# Minibinder variants against a Streptomyces H-type lectin domain-containing protein

The binder covered a stretch of β-strands on the target, an H-type lectin domain-containing protein from Streptomyces. Phenylalanine, leucine and valine side chains made this surface largely hydrophobic, with threonines and charged residues alongside.

Target: MRITAERLRAGLLTGTVSITPAESVSATGSLFTGTYLRGTATVSFPVGTFTETPRIFLTGRSSVPGVLLEVNYTDQSENGMTVVIARQTSTLTVVDWLAVAA

Starting binder, 87 residues: SNSNIMTLEKLREAGEALLEIAREGIEDAREDGMDPDDVAELERDADRFEASINRKLAAAAKNPALIPQAFRQFQQMARDIADKILS

Predicted complex (target, then binder):
Amino acid sequence: MRITAERLRAGLLTGTVSITPAESVSATGSLFTGTYLRGTATVSFPVGTFTETPRIFLTGRSSVPGVLLEVNYTDQSENGMTVVIARQTSTLTVVDWLAVAA
Amino acid sequence: SNSNIMTLEKLREAGEALLEIAREGIEDAREDGMDPDDVAELERDADRFEASINRKLAAAAKNPALIPQAFRQFQQMARDIADKILS
């Protein structure tokens, strides 16, 4: 689902990605020893939707009560982004995203 | 049950950005010659969207667990306006 600007103006996209985090990340040290699971998903924006990096808004949700440690993004550009989540369980996590022309 | 990492300020920014885009789309449609009665309906839709944003921000200020639902609702309302413009 998206608002398109082909006729009106460039640059509103919305969507979801679903991530089941699976990459075990270990922290070891005198104060904390433990693991969490990291997951990523690549979002590609249709070519020409944005002429510069858009404003990006994210929120995460899942069907299982638990700690969602992080929902964030990296490598953002006019062509896409990488969505990153971290949590303690391998629970399917849905990230709702919105990208808005700057 | 969802965890909420979006702040109220980010929710406000998202709502304001979506409303701005919707109103700009309506004005573009007017300038392109859309039927005035259809433009008036879209303007009422944008006014309802704005009112909904304000109500949901107020509710989310009291209960941050409402933020993810409000975010999805803002996107749907903006999409509904865009779909009418493009129909």

From the binder's first helix, Ala14 lay on target Phe57, Leu18 on target Leu12 and Leu98, and Ile21 on target Val100. Its third helix contributed Phe71, Arg72 and Gln75, and its N-terminal loop added Met6. All structures, and all verdicts on whether a mutation strengthened, weakened or maintained binding, came from computation rather than measurement. Each mutant was made from and compared with the reference, the best design up to that point.

1. The pair p.Glu24Ser and p.Arg72Ile left predicted binding about level. Binder position 24 had no stable partner in either form. Binder Arg72 had formed a salt bridge with target Asp96 while lying near the like charge of target Arg61. Isoleucine kept only packing against Asp96, in a shifted pose, so the lost attraction and relieved repulsion may have cancelled.

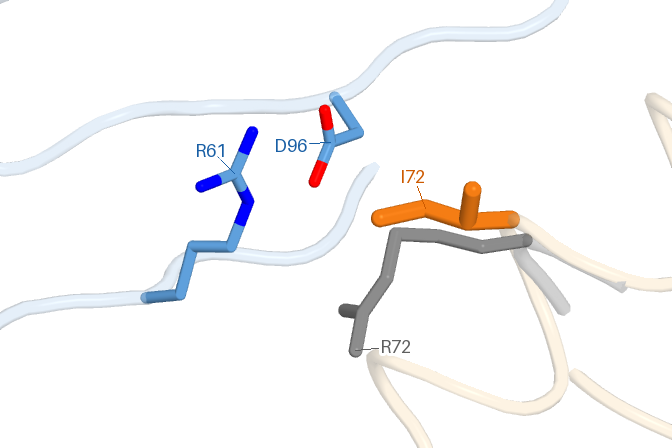
The p.Arg72Ile site beside target Arg61 and Asp96, with the old side chain gray, the new one orange and target residues blue. Dashes in these pictures mark polar contacts in a single prediction; the discussion ignores those that don't recur across predictions.

2. With p.Arg72Asn, the model again saw no real change. Asparagine only grazed target Asp96, suggesting that the binder's salt bridge there was worth little on balance. The starting design remained the reference.

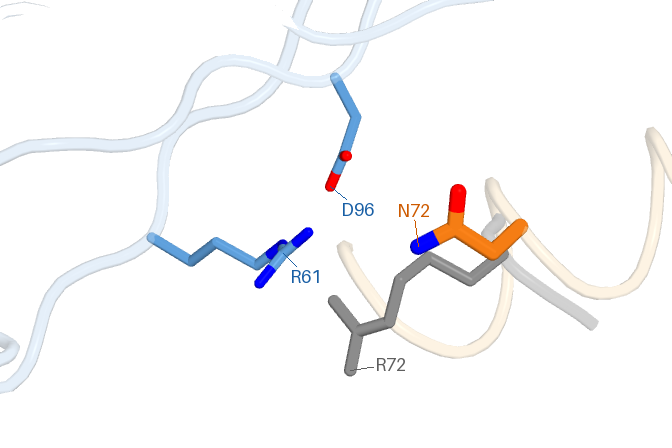
The p.Arg72Asn site with target Arg61 and Asp96.

3. The mutation p.Ile21Tyr gave a large predicted gain. Isoleucine had rested on target Val100 alone. Tyrosine kept that contact, extended across target Leu8, Gly11 and Leu12, and hydrogen-bonded to the Leu8 backbone, while its own backbone bonded to target Arg7. The binder also resettled, bringing its Ala17 onto target Phe57 and its Leu86 onto target Leu8. A broad ring with a polar tip probably suited this junction of strand and loop, which offered both nonpolar surface and free backbone groups. This mutant became the reference.

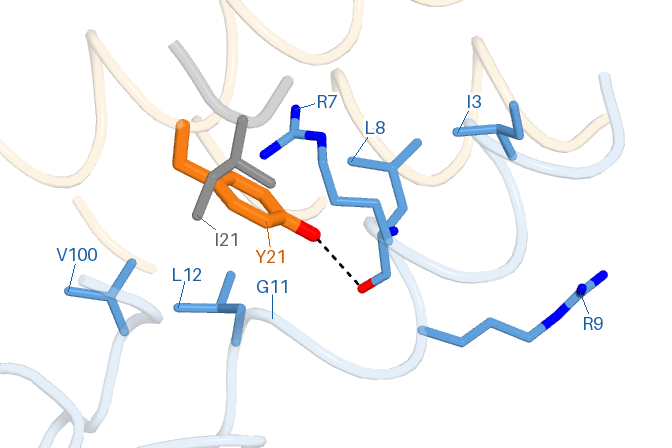
The p.Ile21Tyr site among target Arg7, Leu8, Gly11, Leu12 and Val100.

4. Introducing p.Glu24Gly was about neutral in the model. In the new pose, binder Glu24 had made a salt bridge and a backbone hydrogen bond with target Arg7, which glycine scarcely reached. Those interactions apparently added little.

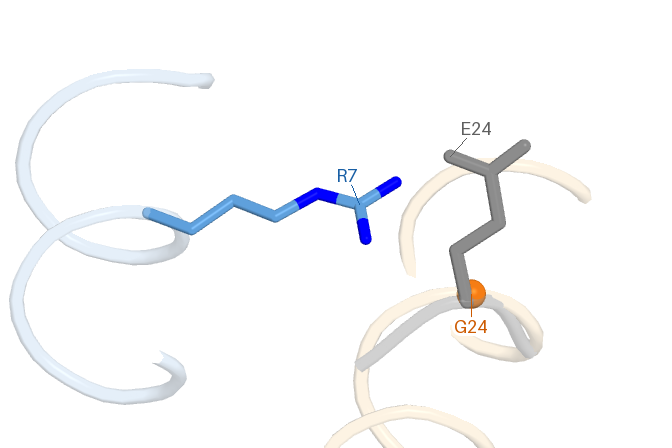
The p.Glu24Gly site with target Arg7.

5. The mutant carrying p.Ser1Ala and p.Asn4Gln was less likely to bind, by the model. Binder Asn4 had hydrogen-bonded to the backbone of target Leu69 and lain against target Glu70, whereas the longer glutamine held neither. Binder Ala1 merely brushed target Leu31 and Leu69, and binder Tyr21 came off target Val100. Loosening at position 4 was a plausible cause, though that mutation was not tested alone.

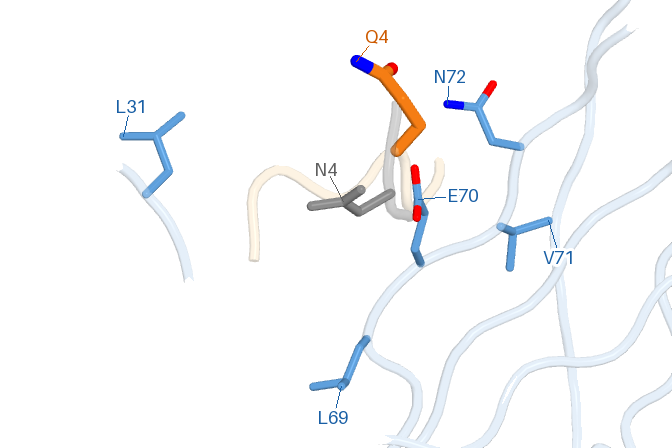
The p.Asn4Gln site near target Leu69, Glu70, Val71 and Asn72.

6. Together, p.Ser3Asn and p.Glu13Arg produced a predicted loss. Binder position 3, previously free, made only glancing contact with target Gly66. Binder Glu13 had leaned on target Phe57, but arginine just skimmed it and target Arg55. Poorer packing or a positive charge near Arg55 could have been responsible, although the two mutations' effects could not be separated.

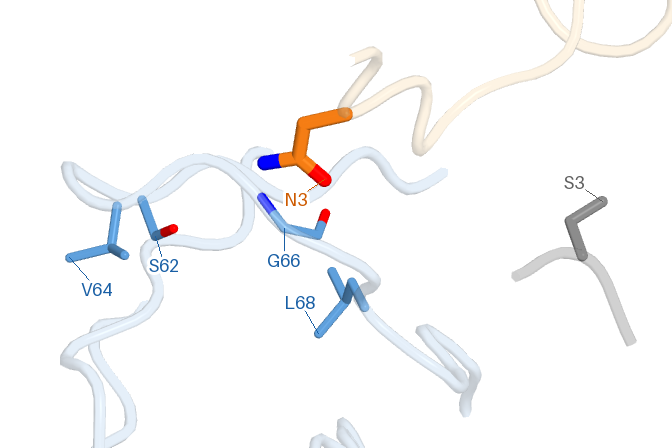
The p.Ser3Asn site near target Ser62, Val64, Gly66 and Leu68, with the old binder superimposed on the new pose.

7. On its own, p.Lys10Ala lowered the modelled likelihood of binding. Lysine and alanine both made marginal contact with target Phe57, so the local contacts did not explain the result. Farther away, binder Tyr21 again lost its packing against target Val100.

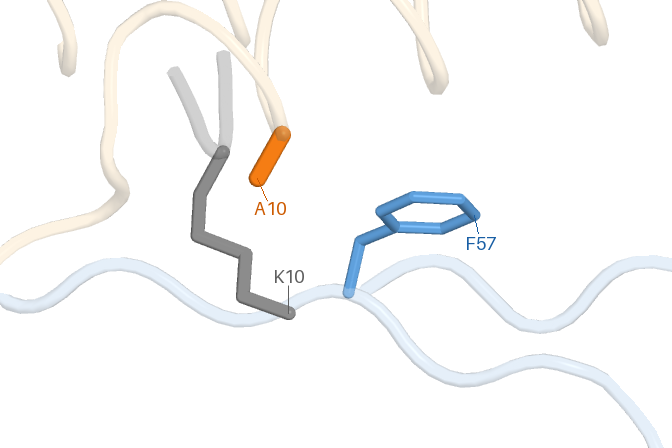
The p.Lys10Ala site with target Phe57.

8. Combining p.Met6Ser with p.Lys10Ala also led to a predicted loss. Binder Met6 had covered target Thr59, while the short, polar serine found no lasting partner. Binder Arg72 moved against target Arg61, and binder Tyr21 left target Val100. Since p.Lys10Ala was unfavorable by itself, the cost of removing the methionine remained uncertain.

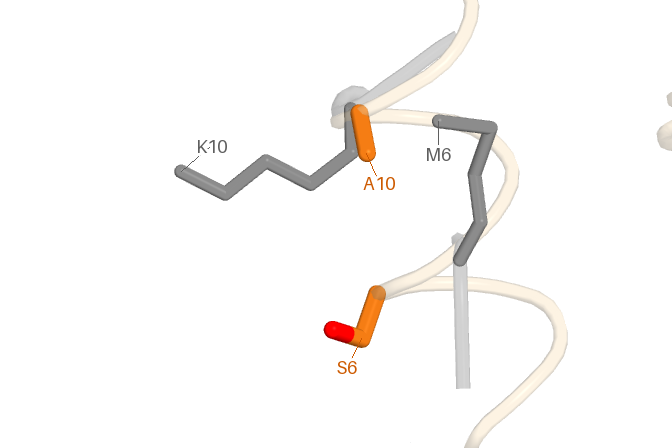
The p.Met6Ser and p.Lys10Ala sites, with the old binder overlaid on the new pose and no target residue near enough to draw.

9. For p.Ala14Leu with p.Asp32Leu, the prediction was essentially unchanged. Binder Leu14 reached target Leu98 as well as Phe57, while binder Leu32 gave up the aspartate's hydrogen bonds to target Met1 and Thr4. As the pose moved, binder Gln75 gained a hydrogen bond to target Thr14, but binder Tyr21 lost target Leu8 and binder Phe71 lost target Leu98. New contacts seemed only to replace old ones.

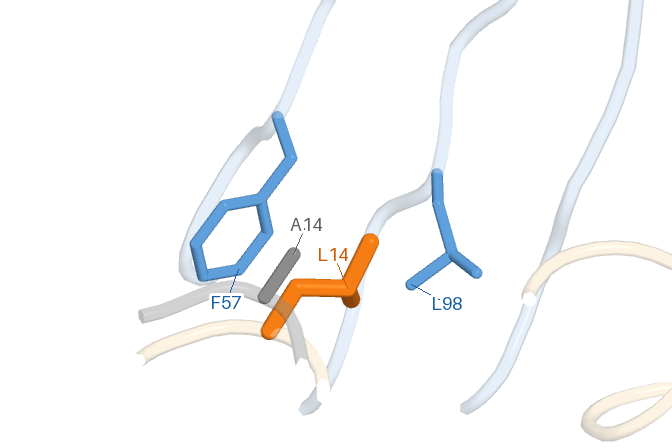
The p.Ala14Leu site with target Phe57 and Leu98.

10. The mutations p.Ser1Asp and p.Asn2Asp made binding less likely, by the model. Neither binder position held the target steadily before or after, so the contacts offered no explanation. Added negative charge in the vicinity of target Glu70 was one possibility.

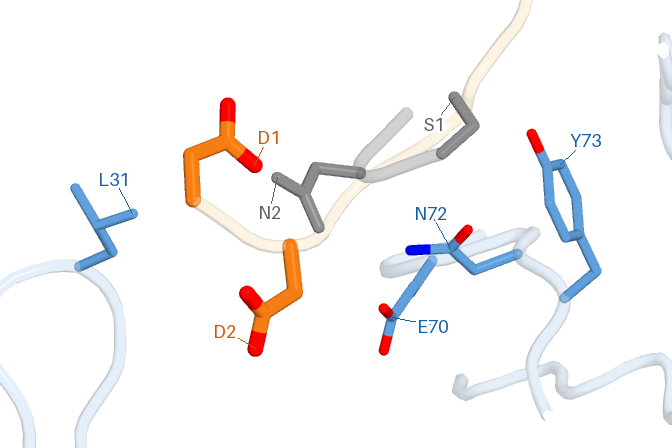
The p.Ser1Asp and p.Asn2Asp sites with target Leu31, Glu70, Asn72 and Tyr73.

11. Pairing p.Asn4Met with p.Arg79Lys brought a predicted gain. Binder residue 4 moved from target Leu69 and Glu70 to lie along target Gly60, Arg61 and Ser62, forming a backbone-to-backbone hydrogen bond with Gly60. Binder residue 79 transferred its packing and hydrogen bonding from target Leu12 to Thr14. The flexible, nonpolar methionine may have seated the loop better, but either mutation could have supplied the benefit. Both were carried forward in the new reference.

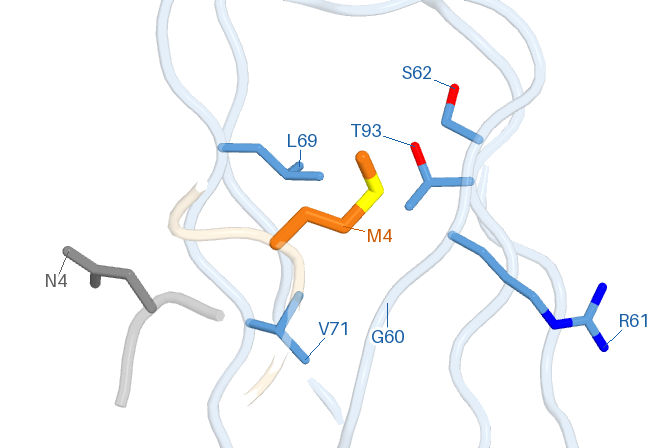
The p.Asn4Met site with target Gly60, Arg61, Ser62 and Leu69, the old binder overlaid on the new pose.

12. The p.Gln75Leu mutant registered a predicted loss. Binder Gln75 had spanned target Thr14 and Leu98, and leucine retained only Leu98. The pose shifted, bringing binder Met6 and Lys10 onto target Phe57 but drawing binder Ala17 off it, and binder Met4 off target Arg61 and Ser62. An amide probably fitted the polar neighborhood of Thr14 better than a branched hydrocarbon did.

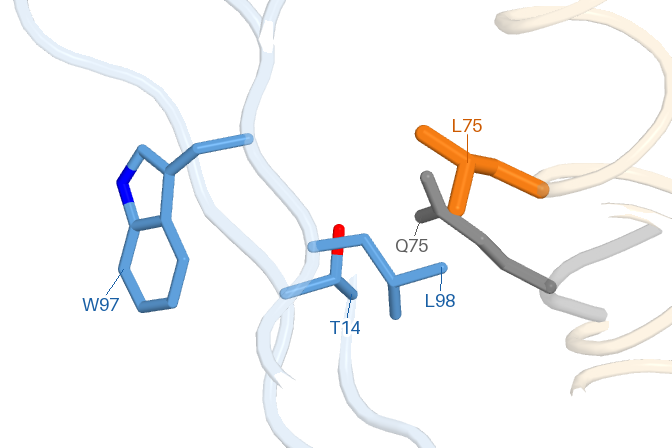
The p.Gln75Leu site with target Thr14, Trp97 and Leu98.

13. With p.Tyr21Ser and p.Glu31Trp, the design was computed to be less likely to bind. Binder Ser21 touched target Arg9 but forfeited the tyrosine's hydrogen bond and its spread over target Leu8, Gly11, Leu12 and Val100. In the altered pose, binder Met4 also released target Gly60 and Arg61. Binder position 31 had no stable target contact either way, making removal of the ring the likelier cause.

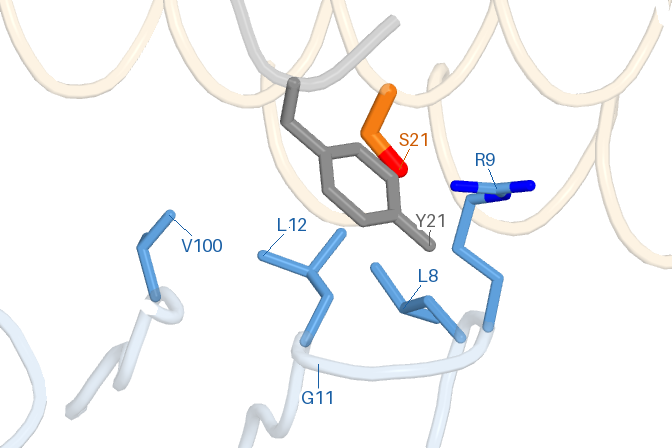
The p.Tyr21Ser site among target Leu8, Arg9, Gly11, Leu12 and Val100.

14. The single mutation p.Ala78Tyr yielded a predicted gain. Alanine had made no steady contact, whereas tyrosine reached from the binder's third helix to target Leu8 and Leu12. The pose adjusted, placing binder Met6 and Lys10 on target Phe57 and binder Ala17 on target Val100. Fuller coverage of this hydrophobic surface apparently outweighed the departure of binder Met4 from target Gly60 and Arg61. This mutant took over as the reference.

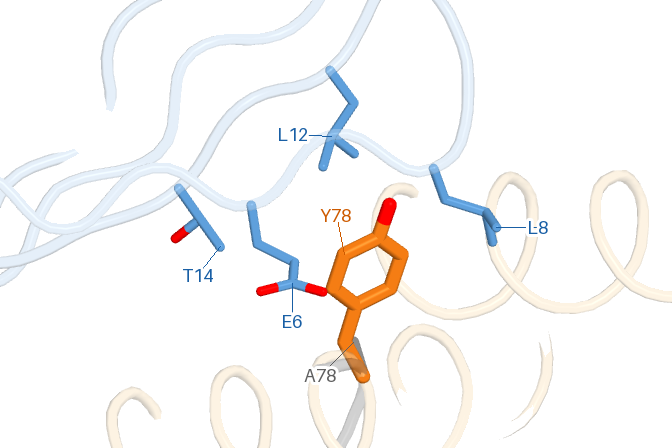
The p.Ala78Tyr site with target Glu6, Leu8, Leu12 and Thr14, the old binder superimposed on the new pose.

15. The combination of p.Glu13Arg and p.Lys79Ala caused a large predicted loss. Binder residue 13 still lay on target Phe57, and binder residue 79 lost only a faint contact with target Glu6. More tellingly, binder Gln75 lost the hydrogen bonds it made in the reference to target Thr14 and the backbones of target Gly15 and Trp97. That indirect disruption may have driven the result, though it could not be assigned to either mutation.

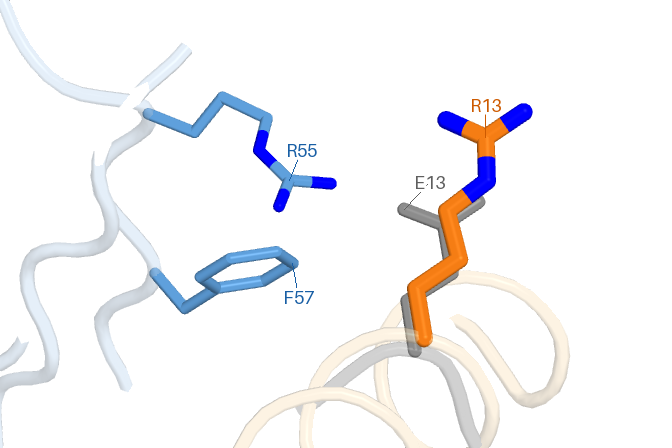
The p.Glu13Arg site with target Arg55 and Phe57.

16. The mutant bearing p.Ala14Met and p.Ala82Leu was far less likely to bind, by the model. Binder Met14 added target Leu98 to its contact with Phe57, and binder Leu82 stayed on target Leu8. Although binder Tyr21 and Phe71 gained packing, the shifted pose pulled binder Ala17 off target Val100 and cost target Arg9 its packing with binder Glu24 and its salt bridge with binder Asp28. Extra bulk at two already occupied sites may have displaced the helices, though leucine at position 14 had been tolerated in an earlier background.

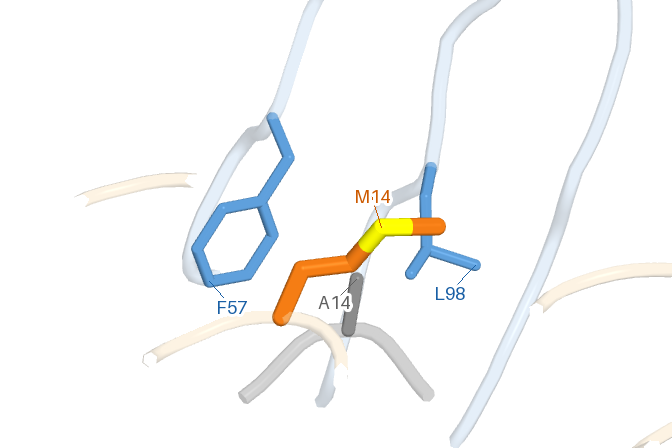
The p.Ala14Met site with target Phe57 and Leu98.

The best design overall was mutant 14, which carried p.Asn4Met, p.Ile21Tyr, p.Ala78Tyr and p.Arg79Lys. It represented a large predicted gain over the start, and its interface was modelled with confidence.

Final binder: SNSMIMTLEKLREAGEALLEYAREGIEDAREDGMDPDDVAELERDADRFEASINRKLAAAAKNPALIPQAFRQFQQMYKDIADKILS

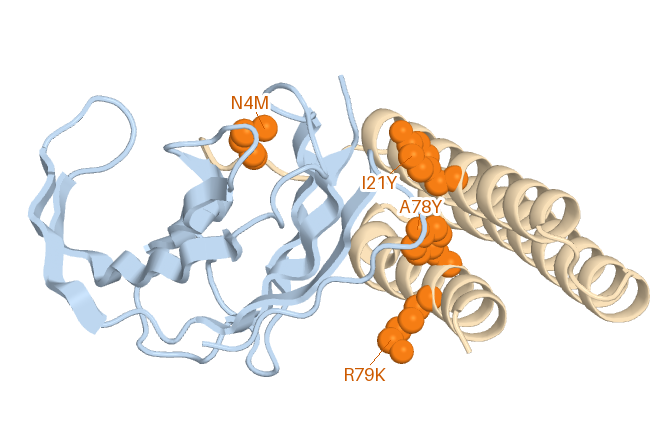
The whole final complex, with the target pale blue, the binder pale orange and side chains that differ from the start as orange spheres.

The predictions favored a binder that covered the target's hydrophobic strands and continued onto the loop around its Leu8. Tyrosines at binder positions 21 and 78 provided that reach, each with a predicted gain of its own, and binder Ala82, Ile85 and Leu86 also gathered around Leu8. On the strands, nonpolar binder residues Met6, Ala14, Ala17, Leu18 and Phe71 covered target Leu12, Phe57, Thr59, Leu98 and Val100, although binder positions 17, 18 and 71 were never varied. The model preferred hydrogen-bonding glutamine to leucine at binder position 75, lysine to alanine at 10, and Met4 and Lys79 as a pair.

Changes best avoided, by the same predictions, included arginine at binder position 13, serine at 21, aspartates at the N-terminus and simultaneous enlargement of Ala14 and Ala82, all judged from double mutants. The salt bridges from binder positions 24 and 72 appeared dispensable in the poses where they were tested. Added bulk was most clearly favored where an aromatic ring could reach more of the surface around target Leu8 and Leu12.